User: The target is a bacterial lipoyl-binding domain-containing protein.

Target sequence: MPGVIVEVRVEPGQEVAKGDILLILEAMKMQNEIRAADAGVVSAVHVAAHDTVGGGDKLVEFAPAAAAEE

Starting nanobody, numbered sequentially rather than by an antibody scheme: QVQLQESGGGLVQAGGSLRLSCAASGNISSLNPSGWYRQAPGKERELVAGIDSFGRTNYADSVKGRFTISRDNAKNTVYLQMNSLKPEDTAVYYCAVIVFRTRDRIRFEFYWGQGTQVTVSS

The two are predicted to dock like this:
Amino acid sequence: MPGVIVEVRVEPGQEVAKGDILLILEAMKMQNEIRAADAGVVSAVHVAAHDTVGGGDKLVEFAPAAAAEE
Amino acid sequence: QVQLQESGGGLVQAGGSLRLSCAASGNISSLNPSGWYRQAPGKERELVAGIDSFGRTNYADSVKGRFTISRDNAKNTVYLQMNSLKPEDTAVYYCAVIVFRTRDRIRFEFYWGQGTQVTVSS
């Protein structure tokens, strides 16, 4: 079952807090807000608005937690 | 690793009602979008109803006003109340769940139940 990226709200290097919206994905004809589970730093964004994505596709990656010290 | 178990299907006369249940177990959260699809013989599987983590719903035009989707987050269970059933509602009904995985990276997984038969006789 594919999904469609509606919006990407983060970029590599960006700090996020728990609960921040990272992207919006349309699936089941509903828009789904994908939120950060924890505070962190975005290390990669693999998608753009209007992309079709499948289950298991990488969407956003975070830096390792140890790099967030300082 | 999520398992979905549908129940509540069966044979019913036109105008009757059925209530489908879909219990989810495994590595799942209560915030997952869920829905019901159906597939009649020789047809493609179609979305019947969806419900998101905020309780927002979406229905196929053919079922609006007759079907109601709901969820019980404490039981990880999604329900489809089907009223005023018509012979054209006859199909295998599948529940579906989207699970977002957010550790280390963001991705999603999509899970289907095995299906439950609904047959509406005239």
């Amino acid at each position: 079952m594919p999904g469609v990226i509606v919006e990407v709200r983060v970029e590599p290097g960006q700090e996020v807090a728990k609960g921040d919206i990272l992207l919006i994905l349309e699936a089941m004809k509903m828009q789904n807000e994908i939120r950060a589970a924890d505070a962190g730093v975005v290390s990669a964004v693999h998608v753009a608005a209007h992309d079709t994505v499948g289950g298991g596709d990488k969407l956003v990656e975070f830096a390792p937690a140890a790099a967030a010290e300082e | 690793q999520v398992q979905l178990q549908e129940s509540g299907g069966g044979l019913v006369q036109a105008g009757g009602s059925l209530r489908l249940s879909c219990a989810a177990s495994g590595n799942i959260s209560s915030l997952n979008p869920s829905g019901w699809y159906r597939q009649a013989p020789g047809k493609e599987r179609e979305l019947v109803a969806g419900i998101d983590s905020f309780g927002r719903t979406n229905y196929a035009d053919s079922v609006k006003g007759r079907f109601t989707i709901s969820r019980d987050n404490a039981k990880n269970t999604v329900y489809l109340q089907m009223n005023s059933l018509k012979p054209e509602d006859t199909a295998v009904y599948y529940c579906a769940v989207i699970v977002f995985r957010t550790r280390d990276r963001i991705r999603f997984e999509f899970y289907w139940g095995q299906g439950t038969q609904v047959t509406v006789s005239s």

All structures and effects here come from computational prediction, with no binding measured. What does Arg107Leu do in the nanobody's CDR3?

Expert: It is predicted to be harmless, with no appreciable gain. Arg107 only grazes the target's Gly56, Asp57 and Leu59, while leucine rests against Lys58. The positive charge seems dispensable here, and the starting sequence remains the working design.

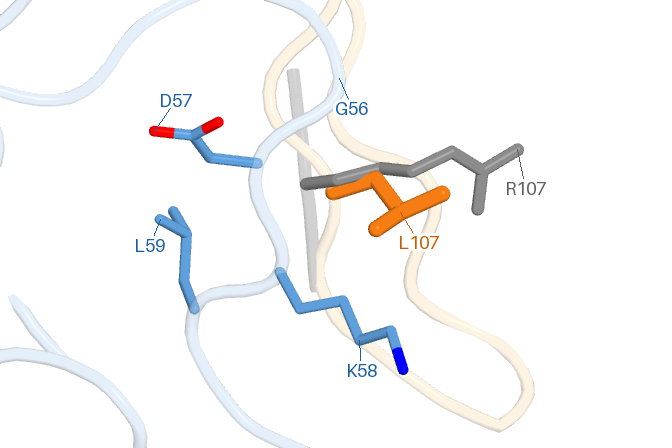
Arg107Leu near target Gly56, Asp57, Lys58 and Leu59, with the old side chain gray, the new one orange and the target's residues blue. The close-ups each come from a single predicted structure, whose polar contacts are dashed; the text counts only contacts that most of the models share.

User: What about Phe54Tyr in CDR2?

Expert: Predicted binding is stronger. Phe54 has no lasting contact with the target, whereas tyrosine hydrogen-bonds to the target's Glu33. The substitution keeps the ring and adds only a hydroxyl, a good donor for a carboxylate, which probably explains the gain. Tyr54 joins the working design.

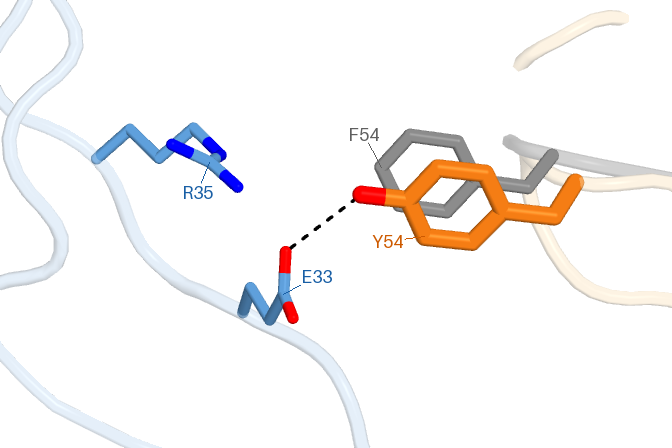
Phe54Tyr with target Glu33 and Arg35.

User: And Asp52Lys, in the same loop?

Expert: Computed binding goes down sharply. Asp52 lies against the target's Met30, but with lysine the complex cannot be placed reliably, so there are no new contacts to interpret. A longer, oppositely charged side chain may not fit there. Asp52 stays.

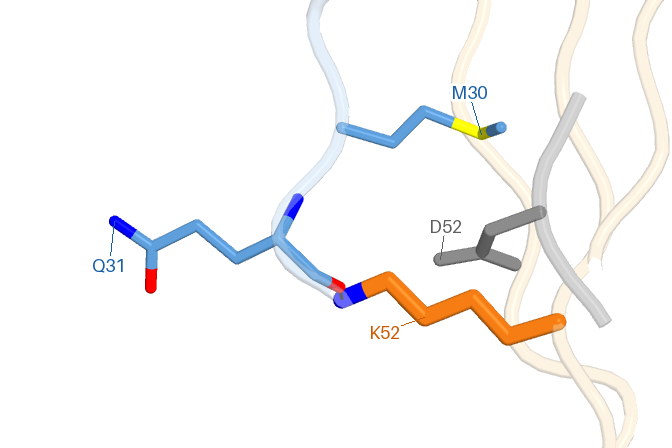
Asp52Lys with target Met30 and Gln31.

User: How do Thr102Ile and Phe108Trp fare together in CDR3?

Expert: The pair is predicted to be harmful. Ile102 leans on the target's Ala37, which threonine only brushes. Trp108 keeps phenylalanine's contacts with target Leu25 and Val53 through Gly56, reaches Pro2, Gly3 and Leu59, and hydrogen-bonds to the Gly54 backbone. Meanwhile, the binder's Phe100 loses target Leu25. The added bulk may disturb the loop's fit, but neither substitution can be singled out, and both are dropped.

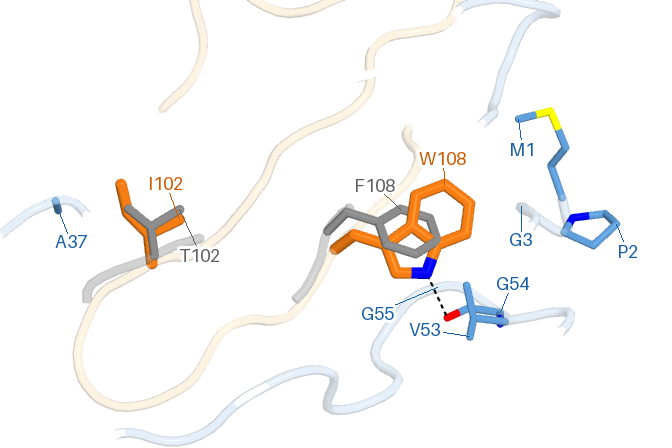
Phe108Trp and Thr102Ile with target Met1 to Gly3, Ala37 and Val53 to Gly55.

User: What happens with Phe108Ile alone?

Expert: Predicted binding is about the same. Isoleucine gives up the target's Val53, Gly54 and Gly55 but keeps Leu25 and the backbone hydrogen bond to Gly56. The binder's Phe110 picks up target Pro2 and Gly54, perhaps compensating. A ring appears optional at 108, though the working design keeps it.

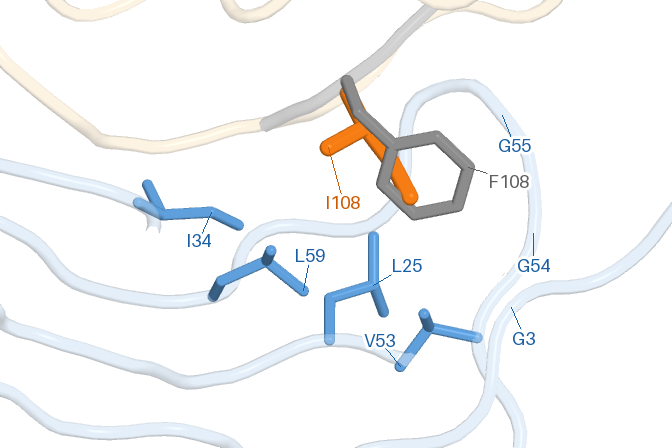
Phe108Ile with target Leu25, Val53, Gly54, Gly55 and their neighbors.

User: What about Phe100Met with Arg103Asn, both in CDR3?

Expert: This variant's predicted binding is weaker. Met100 keeps the target's Leu25 and Ile34 but loses Asn32, and Asn103 lacks arginine's faint touch on target Phe62. Elsewhere, binder Arg56 and Asn58 gain contacts with target Gln31 and Met30, while binder Asp52 and Phe108 lose Met30 and Gly55. Flexible methionine may cover its patch less well than a ring, though Asn103 could also contribute. Neither is kept.

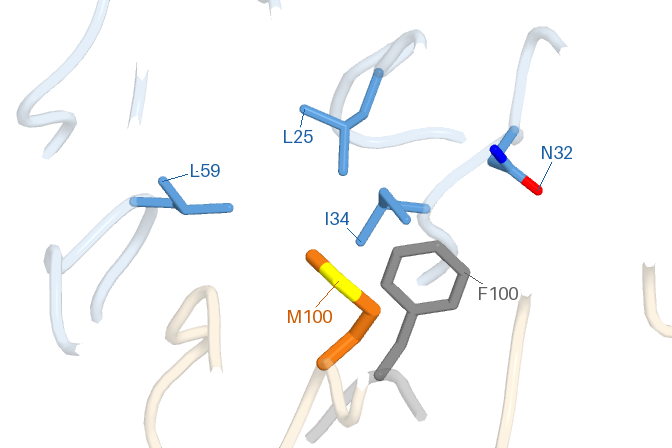
Phe100Met with target Leu25, Asn32, Ile34 and Leu59.

User: And Gly50Asp in CDR2 with Arg107Lys in CDR3?

Expert: Computed binding goes down. Lys107 lies against the target's Gly56, as arginine does in the working design. Asp50 presses on target Met30, which glycine scarcely reaches, and binder Tyr54 loses its hydrogen bond to Glu33. Since position 107 tolerates leucine, a carboxylate beside the nonpolar methionine is the likelier culprit, although it is not tested alone. Both are discarded.

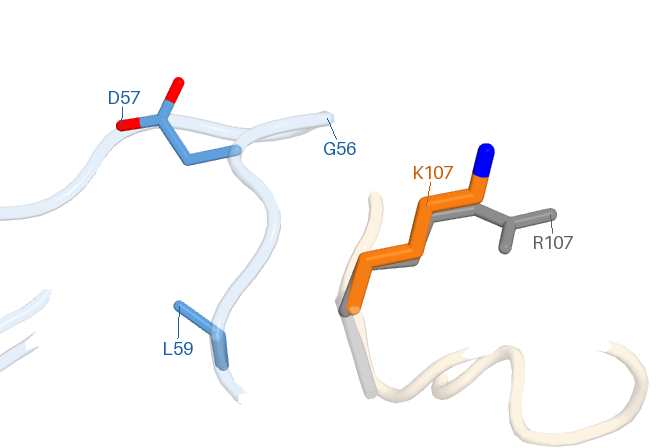
Arg107Lys with target Gly56, Asp57 and Leu59.

User: What do Thr102Leu and Phe110Leu do in CDR3?

Expert: Together they are predicted to be harmful. Like threonine, Leu102 only skims the target's Ile34, Arg35 and Ala37. Phe110 spans target Met1 and Met28, but leucine reaches only Met1. Methionines pack well against aromatic rings, so losing this one may matter, though the two effects cannot be separated. Binder Phe108 gains a backbone hydrogen bond to target Asp57, yet the variant is set aside.

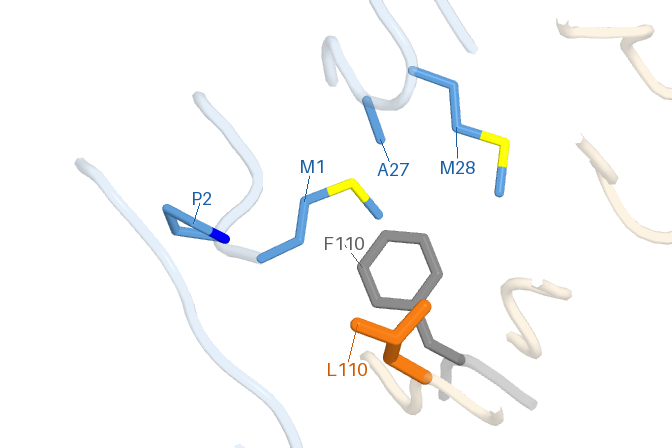
Phe110Leu with target Met1, Pro2, Ala27 and Met28.

User: How about Ile51Phe in CDR2?

Expert: Predicted binding is much weaker. Either side chain makes only glancing contact with the target's Met30, so the direct contacts do not explain it. Binder Tyr37 and Tyr54 gain hydrogen bonds to target Met28 and Arg35, while Phe100 loses Leu25 and Asn32. The larger ring may disturb the nanobody's own packing and shift its loops. Ile51 stays.

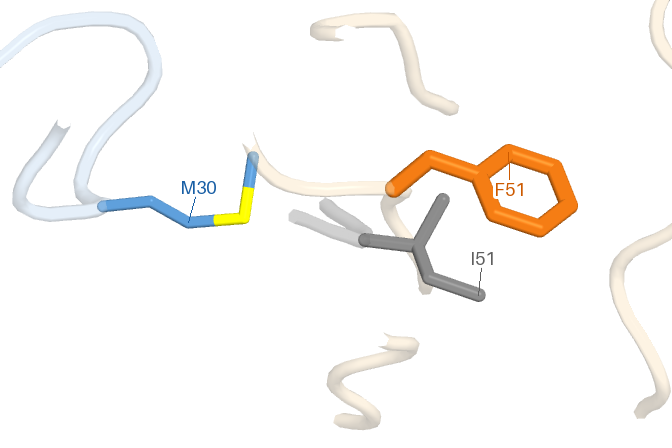
Ile51Phe with target Met30.

User: What does Phe100Leu do by itself?

Expert: It is predicted to be harmful. Of the target's Leu25, Asn32 and Ile34, leucine retains only Ile34. Other contacts rearrange too, and binder Tyr54 loses its bond to Glu33. Together with the methionine variant, this suggests that the patch needs a broad ring and that hydrophobicity alone is not enough. The working design keeps Phe100.

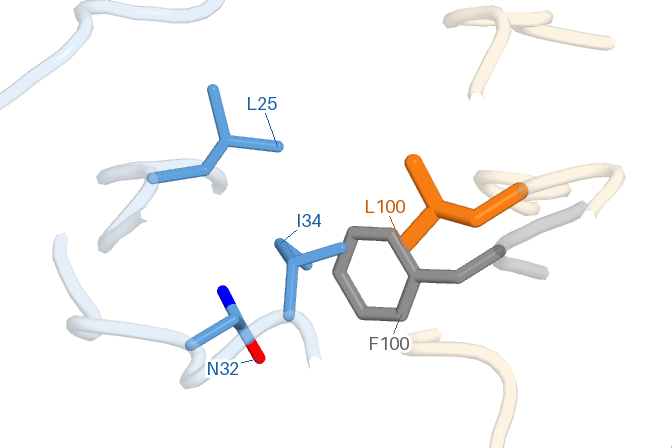
Phe100Leu with target Leu25, Asn32 and Ile34.

User: And Thr102Asp with Arg103Pro?

Expert: Computed binding goes down with this pair. Asp102 loses threonine's light contacts around the target's Arg35 and Ala37, while Pro103 grazes Phe62 much as arginine does. Binder Phe108 gains target Gly3, Asp57 and Leu59, so the contacts offer little explanation. The new charge or proline's restricted backbone could unsettle the loop. Neither is carried forward.

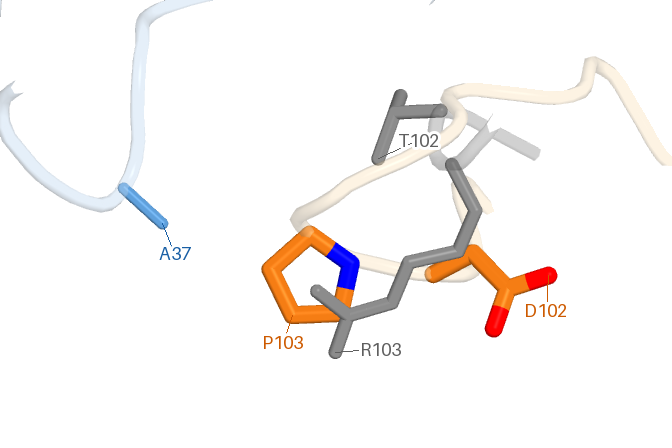
Thr102Asp and Arg103Pro near target Ala37, with the old binder laid onto the new pose.

User: What about Tyr54Trp?

Expert: Predicted binding is weaker. The hydrogen bond to the target's Glu33 disappears, and tryptophan finds no stable contact in its place. Phenylalanine also lacks that bond, so the position seems to reward tyrosine's well-placed hydroxyl more than aromatic size. Tyr54 stays.

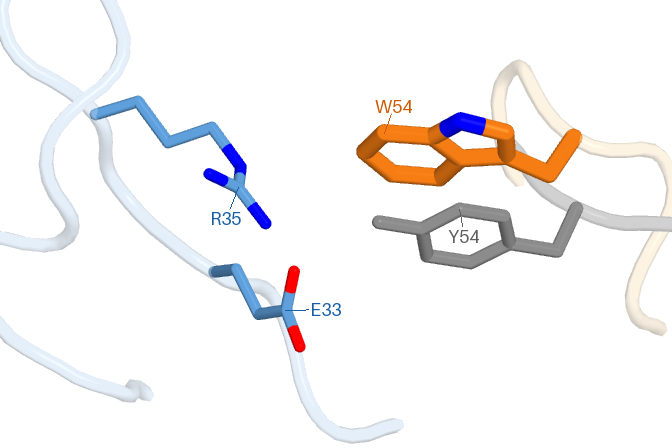
Tyr54Trp with target Glu33 and Arg35.

User: How does Pro33Lys in CDR1 fare?

Expert: The substitution is predicted to be harmful. Proline sits lightly by the target's Met28, Met30 and Asn32. Lysine packs against both methionines and hydrogen-bonds to the Ala27 backbone, but binder Tyr54 loses Glu33 and framework Trp112 loses target Met1. Fitting in a long, charged side chain may pull the interface out of position, so Pro33 remains.

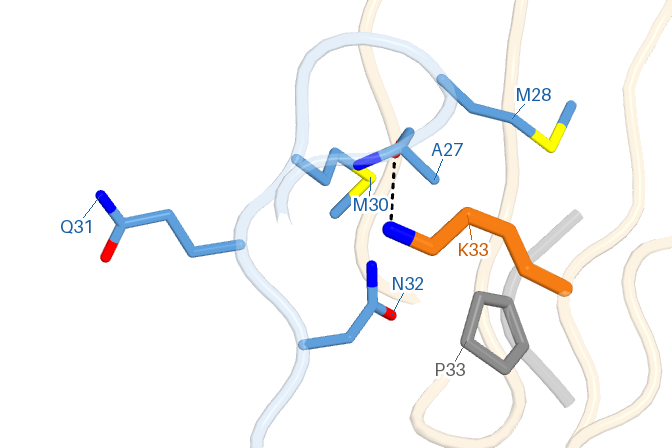
Pro33Lys with target Ala27, Met28, Met30, Gln31 and Asn32.

User: And Arg105Phe in CDR3?

Expert: Computed binding goes up. Arg105 packs against the target's Lys58 and Glu61, bringing its positive charge close to that of Lys58. Phenylalanine keeps both contacts without the charge, probably relieving repulsion while lying against the nonpolar stems of those side chains. Binder Tyr54 also gains a hydrogen bond to target Arg35, and Asn58 reaches Met30. Phe105 enters the working design.

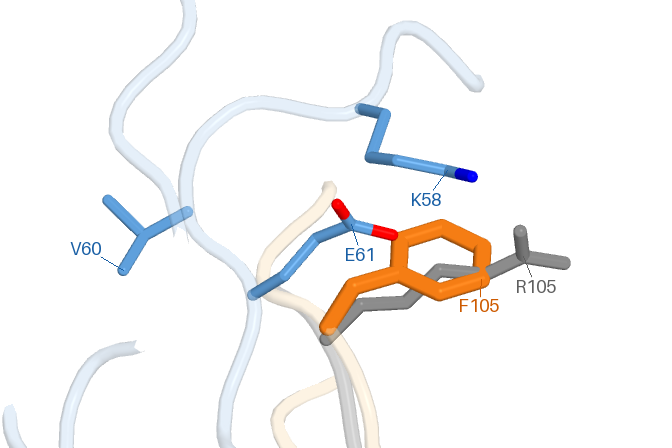
Arg105Phe with target Lys58, Val60 and Glu61.

User: What about Asp104Ser next door?

Expert: It is predicted to be harmless, leaving binding roughly unchanged. Both residues form a backbone-to-backbone hydrogen bond with the target's Phe62, which may be why the side chain matters little. Binder Asn58 loses target Met30 at no evident cost. The working design retains Asp104.

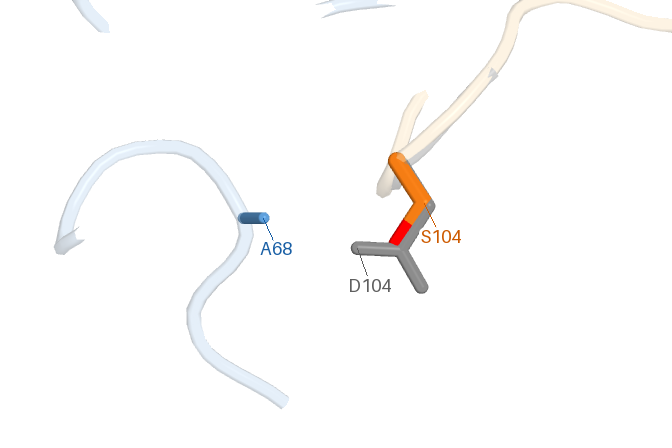
Asp104Ser with target Ala68.

User: What do Ala96Thr and Ile106Val do together in CDR3?

Expert: The pair is predicted to be helpful. Thr96, like alanine, hardly reaches the target's Met28. Val106 gives up target Leu22 but keeps Ile34, Leu59, Val60 and Phe62, including backbone hydrogen bonds to Leu59 and Val60. Binder Thr102 now hydrogen-bonds to the backbone of target Arg35 and Ala37, and Phe108 gains Leu59, although Phe110 loses Met28. The smaller valine may let the loop settle closer, but the credit cannot be divided. Both join the working design.

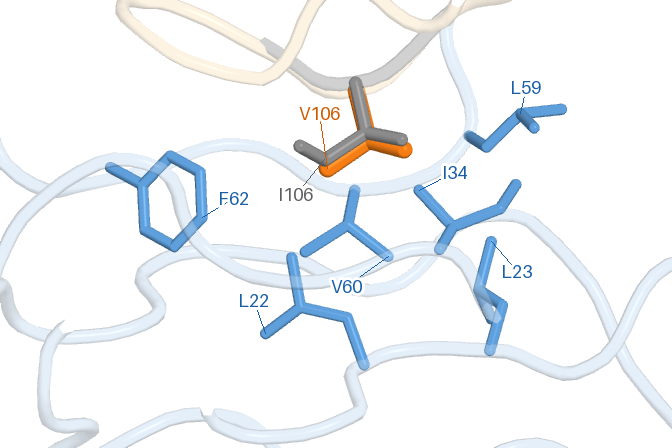
Ile106Val with target Leu22, Leu23, Ile34, Leu59, Val60 and Phe62.

User: How about Thr102Ala?

Expert: Predicted binding is far weaker. In the working design, Thr102 packs against the target's Leu22 as well as bonding to the Arg35 and Ala37 backbone. Alanine holds none of these contacts, and binder Thr96 gaining target Met1 does not make up for them. Threonine's hydroxyl and methyl group probably anchor this part of CDR3, so it stays.

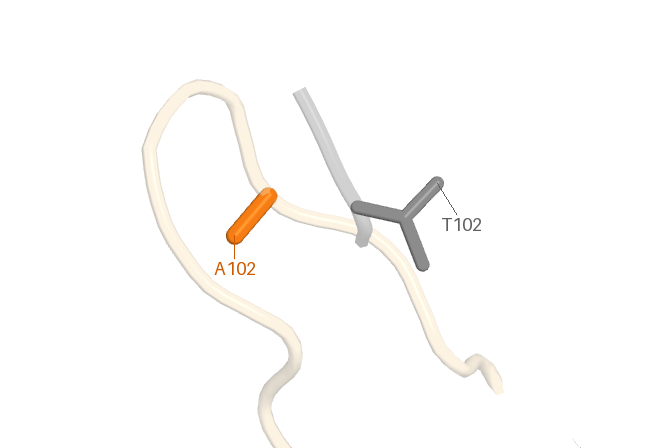
Thr102Ala with the old binder laid onto the new pose and no target residue close enough to draw.

User: And Arg56Glu in CDR2 with Thr96Phe in CDR3?

Expert: Computed binding goes down steeply. The binder's Arg56 brushes target Met30 and Gln31, and glutamate brushes only Met30. Phe96 packs against target Met1 and Met28, while framework Tyr37 loses Met28 and Phe110 gains target Gly55. The new ring may crowd an already occupied patch, but the charge reversal could also be responsible. Neither is adopted.

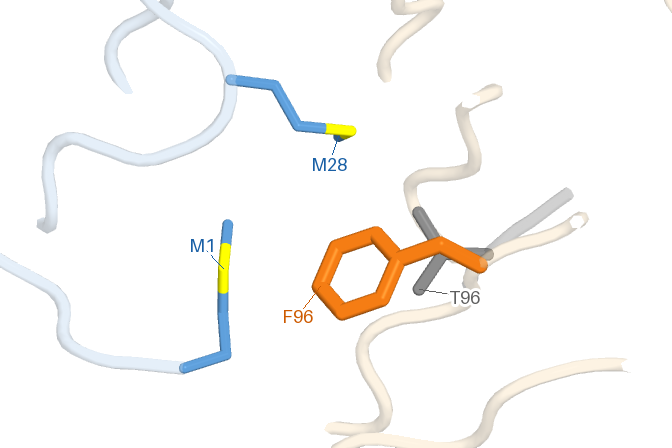
Thr96Phe with target Met1 and Met28.

User: What about Arg103Ala with Val106Phe?

Expert: This combination is predicted to be very harmful. Arg103 forms a salt bridge with the target's Asp38 in the working design, and alanine loses it. Phe106 keeps the backbone hydrogen bonds but trades packing on target Leu59 for Leu22. Binder Thr102 loses both its hydrogen bonds, and Phe100 loses target Asn32. The ring may prop the loop away from the target, though its effect cannot be separated from the lost salt bridge. Both are dropped.

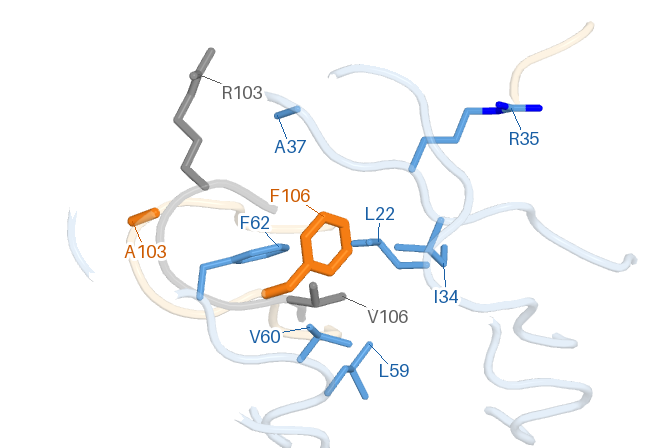
Val106Phe and Arg103Ala with target Leu22, Ile34, Arg35, Ala37, Leu59, Val60 and Phe62.

User: Which design is best overall?

Expert: It is the working design carrying Phe54Tyr, Ala96Thr, Arg105Phe and Ile106Val. Its predicted binding is much stronger than the starting nanobody's, and its interface is modelled with confidence.

Final sequence: QVQLQESGGGLVQAGGSLRLSCAASGNISSLNPSGWYRQAPGKERELVAGIDSYGRTNYADSVKGRFTISRDNAKNTVYLQMNSLKPEDTAVYYCTVIVFRTRDFVRFEFYWGQGTQVTVSS

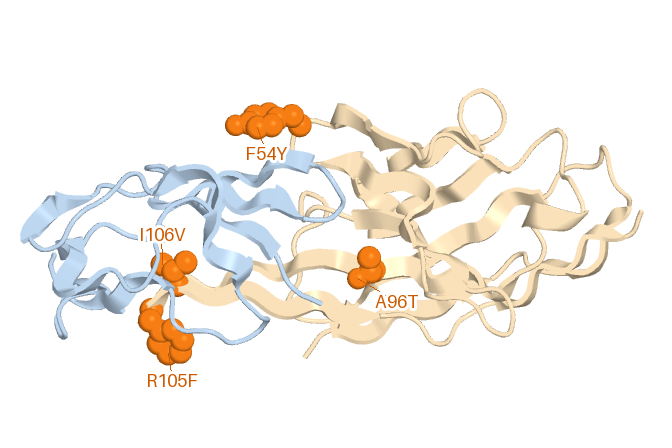
The whole final complex, with the target pale blue, the binder pale orange and the side chains that differ from the start as orange spheres.

User: What does this target want from a binder?

Expert: The predictions favor a CDR3 that lies closely along the target, with binder residues 104, 106 and 108 making backbone hydrogen bonds to target Phe62, Val60, Leu59 and Gly56. Its side chains are best as a phenylalanine at 100 over Asn32 and Ile34, a threonine at 102 for the Arg35 and Ala37 backbone, and an uncharged ring at 105 beside Lys58. A compact hydrophobic residue at 106 and an arginine at 103 facing Asp38 also look suitable, though that evidence comes from paired substitutions. Position 108 accepts phenylalanine or isoleucine, and 104 and 107 allow some variation.

In CDR2, the predictions favor tyrosine at 54 for the target's Glu33, with Ile51 and Asp52 left in place. The target's Met1 and Met28 are covered by nonpolar binder side chains: Ile98, Phe110 and the framework's Tyr37, Leu47 and Trp112.

They disfavor lysine at binder positions 33 and 52, a positive charge at 105, and replacing Phe100 or Thr102. Large rings at 96 and 106 and tryptophan at 108 are also suspect, although each is seen only alongside another substitution. Several variants add contacts and still have weaker predicted binding, so a new contact seems worthwhile only if the rest of the interface keeps its fit.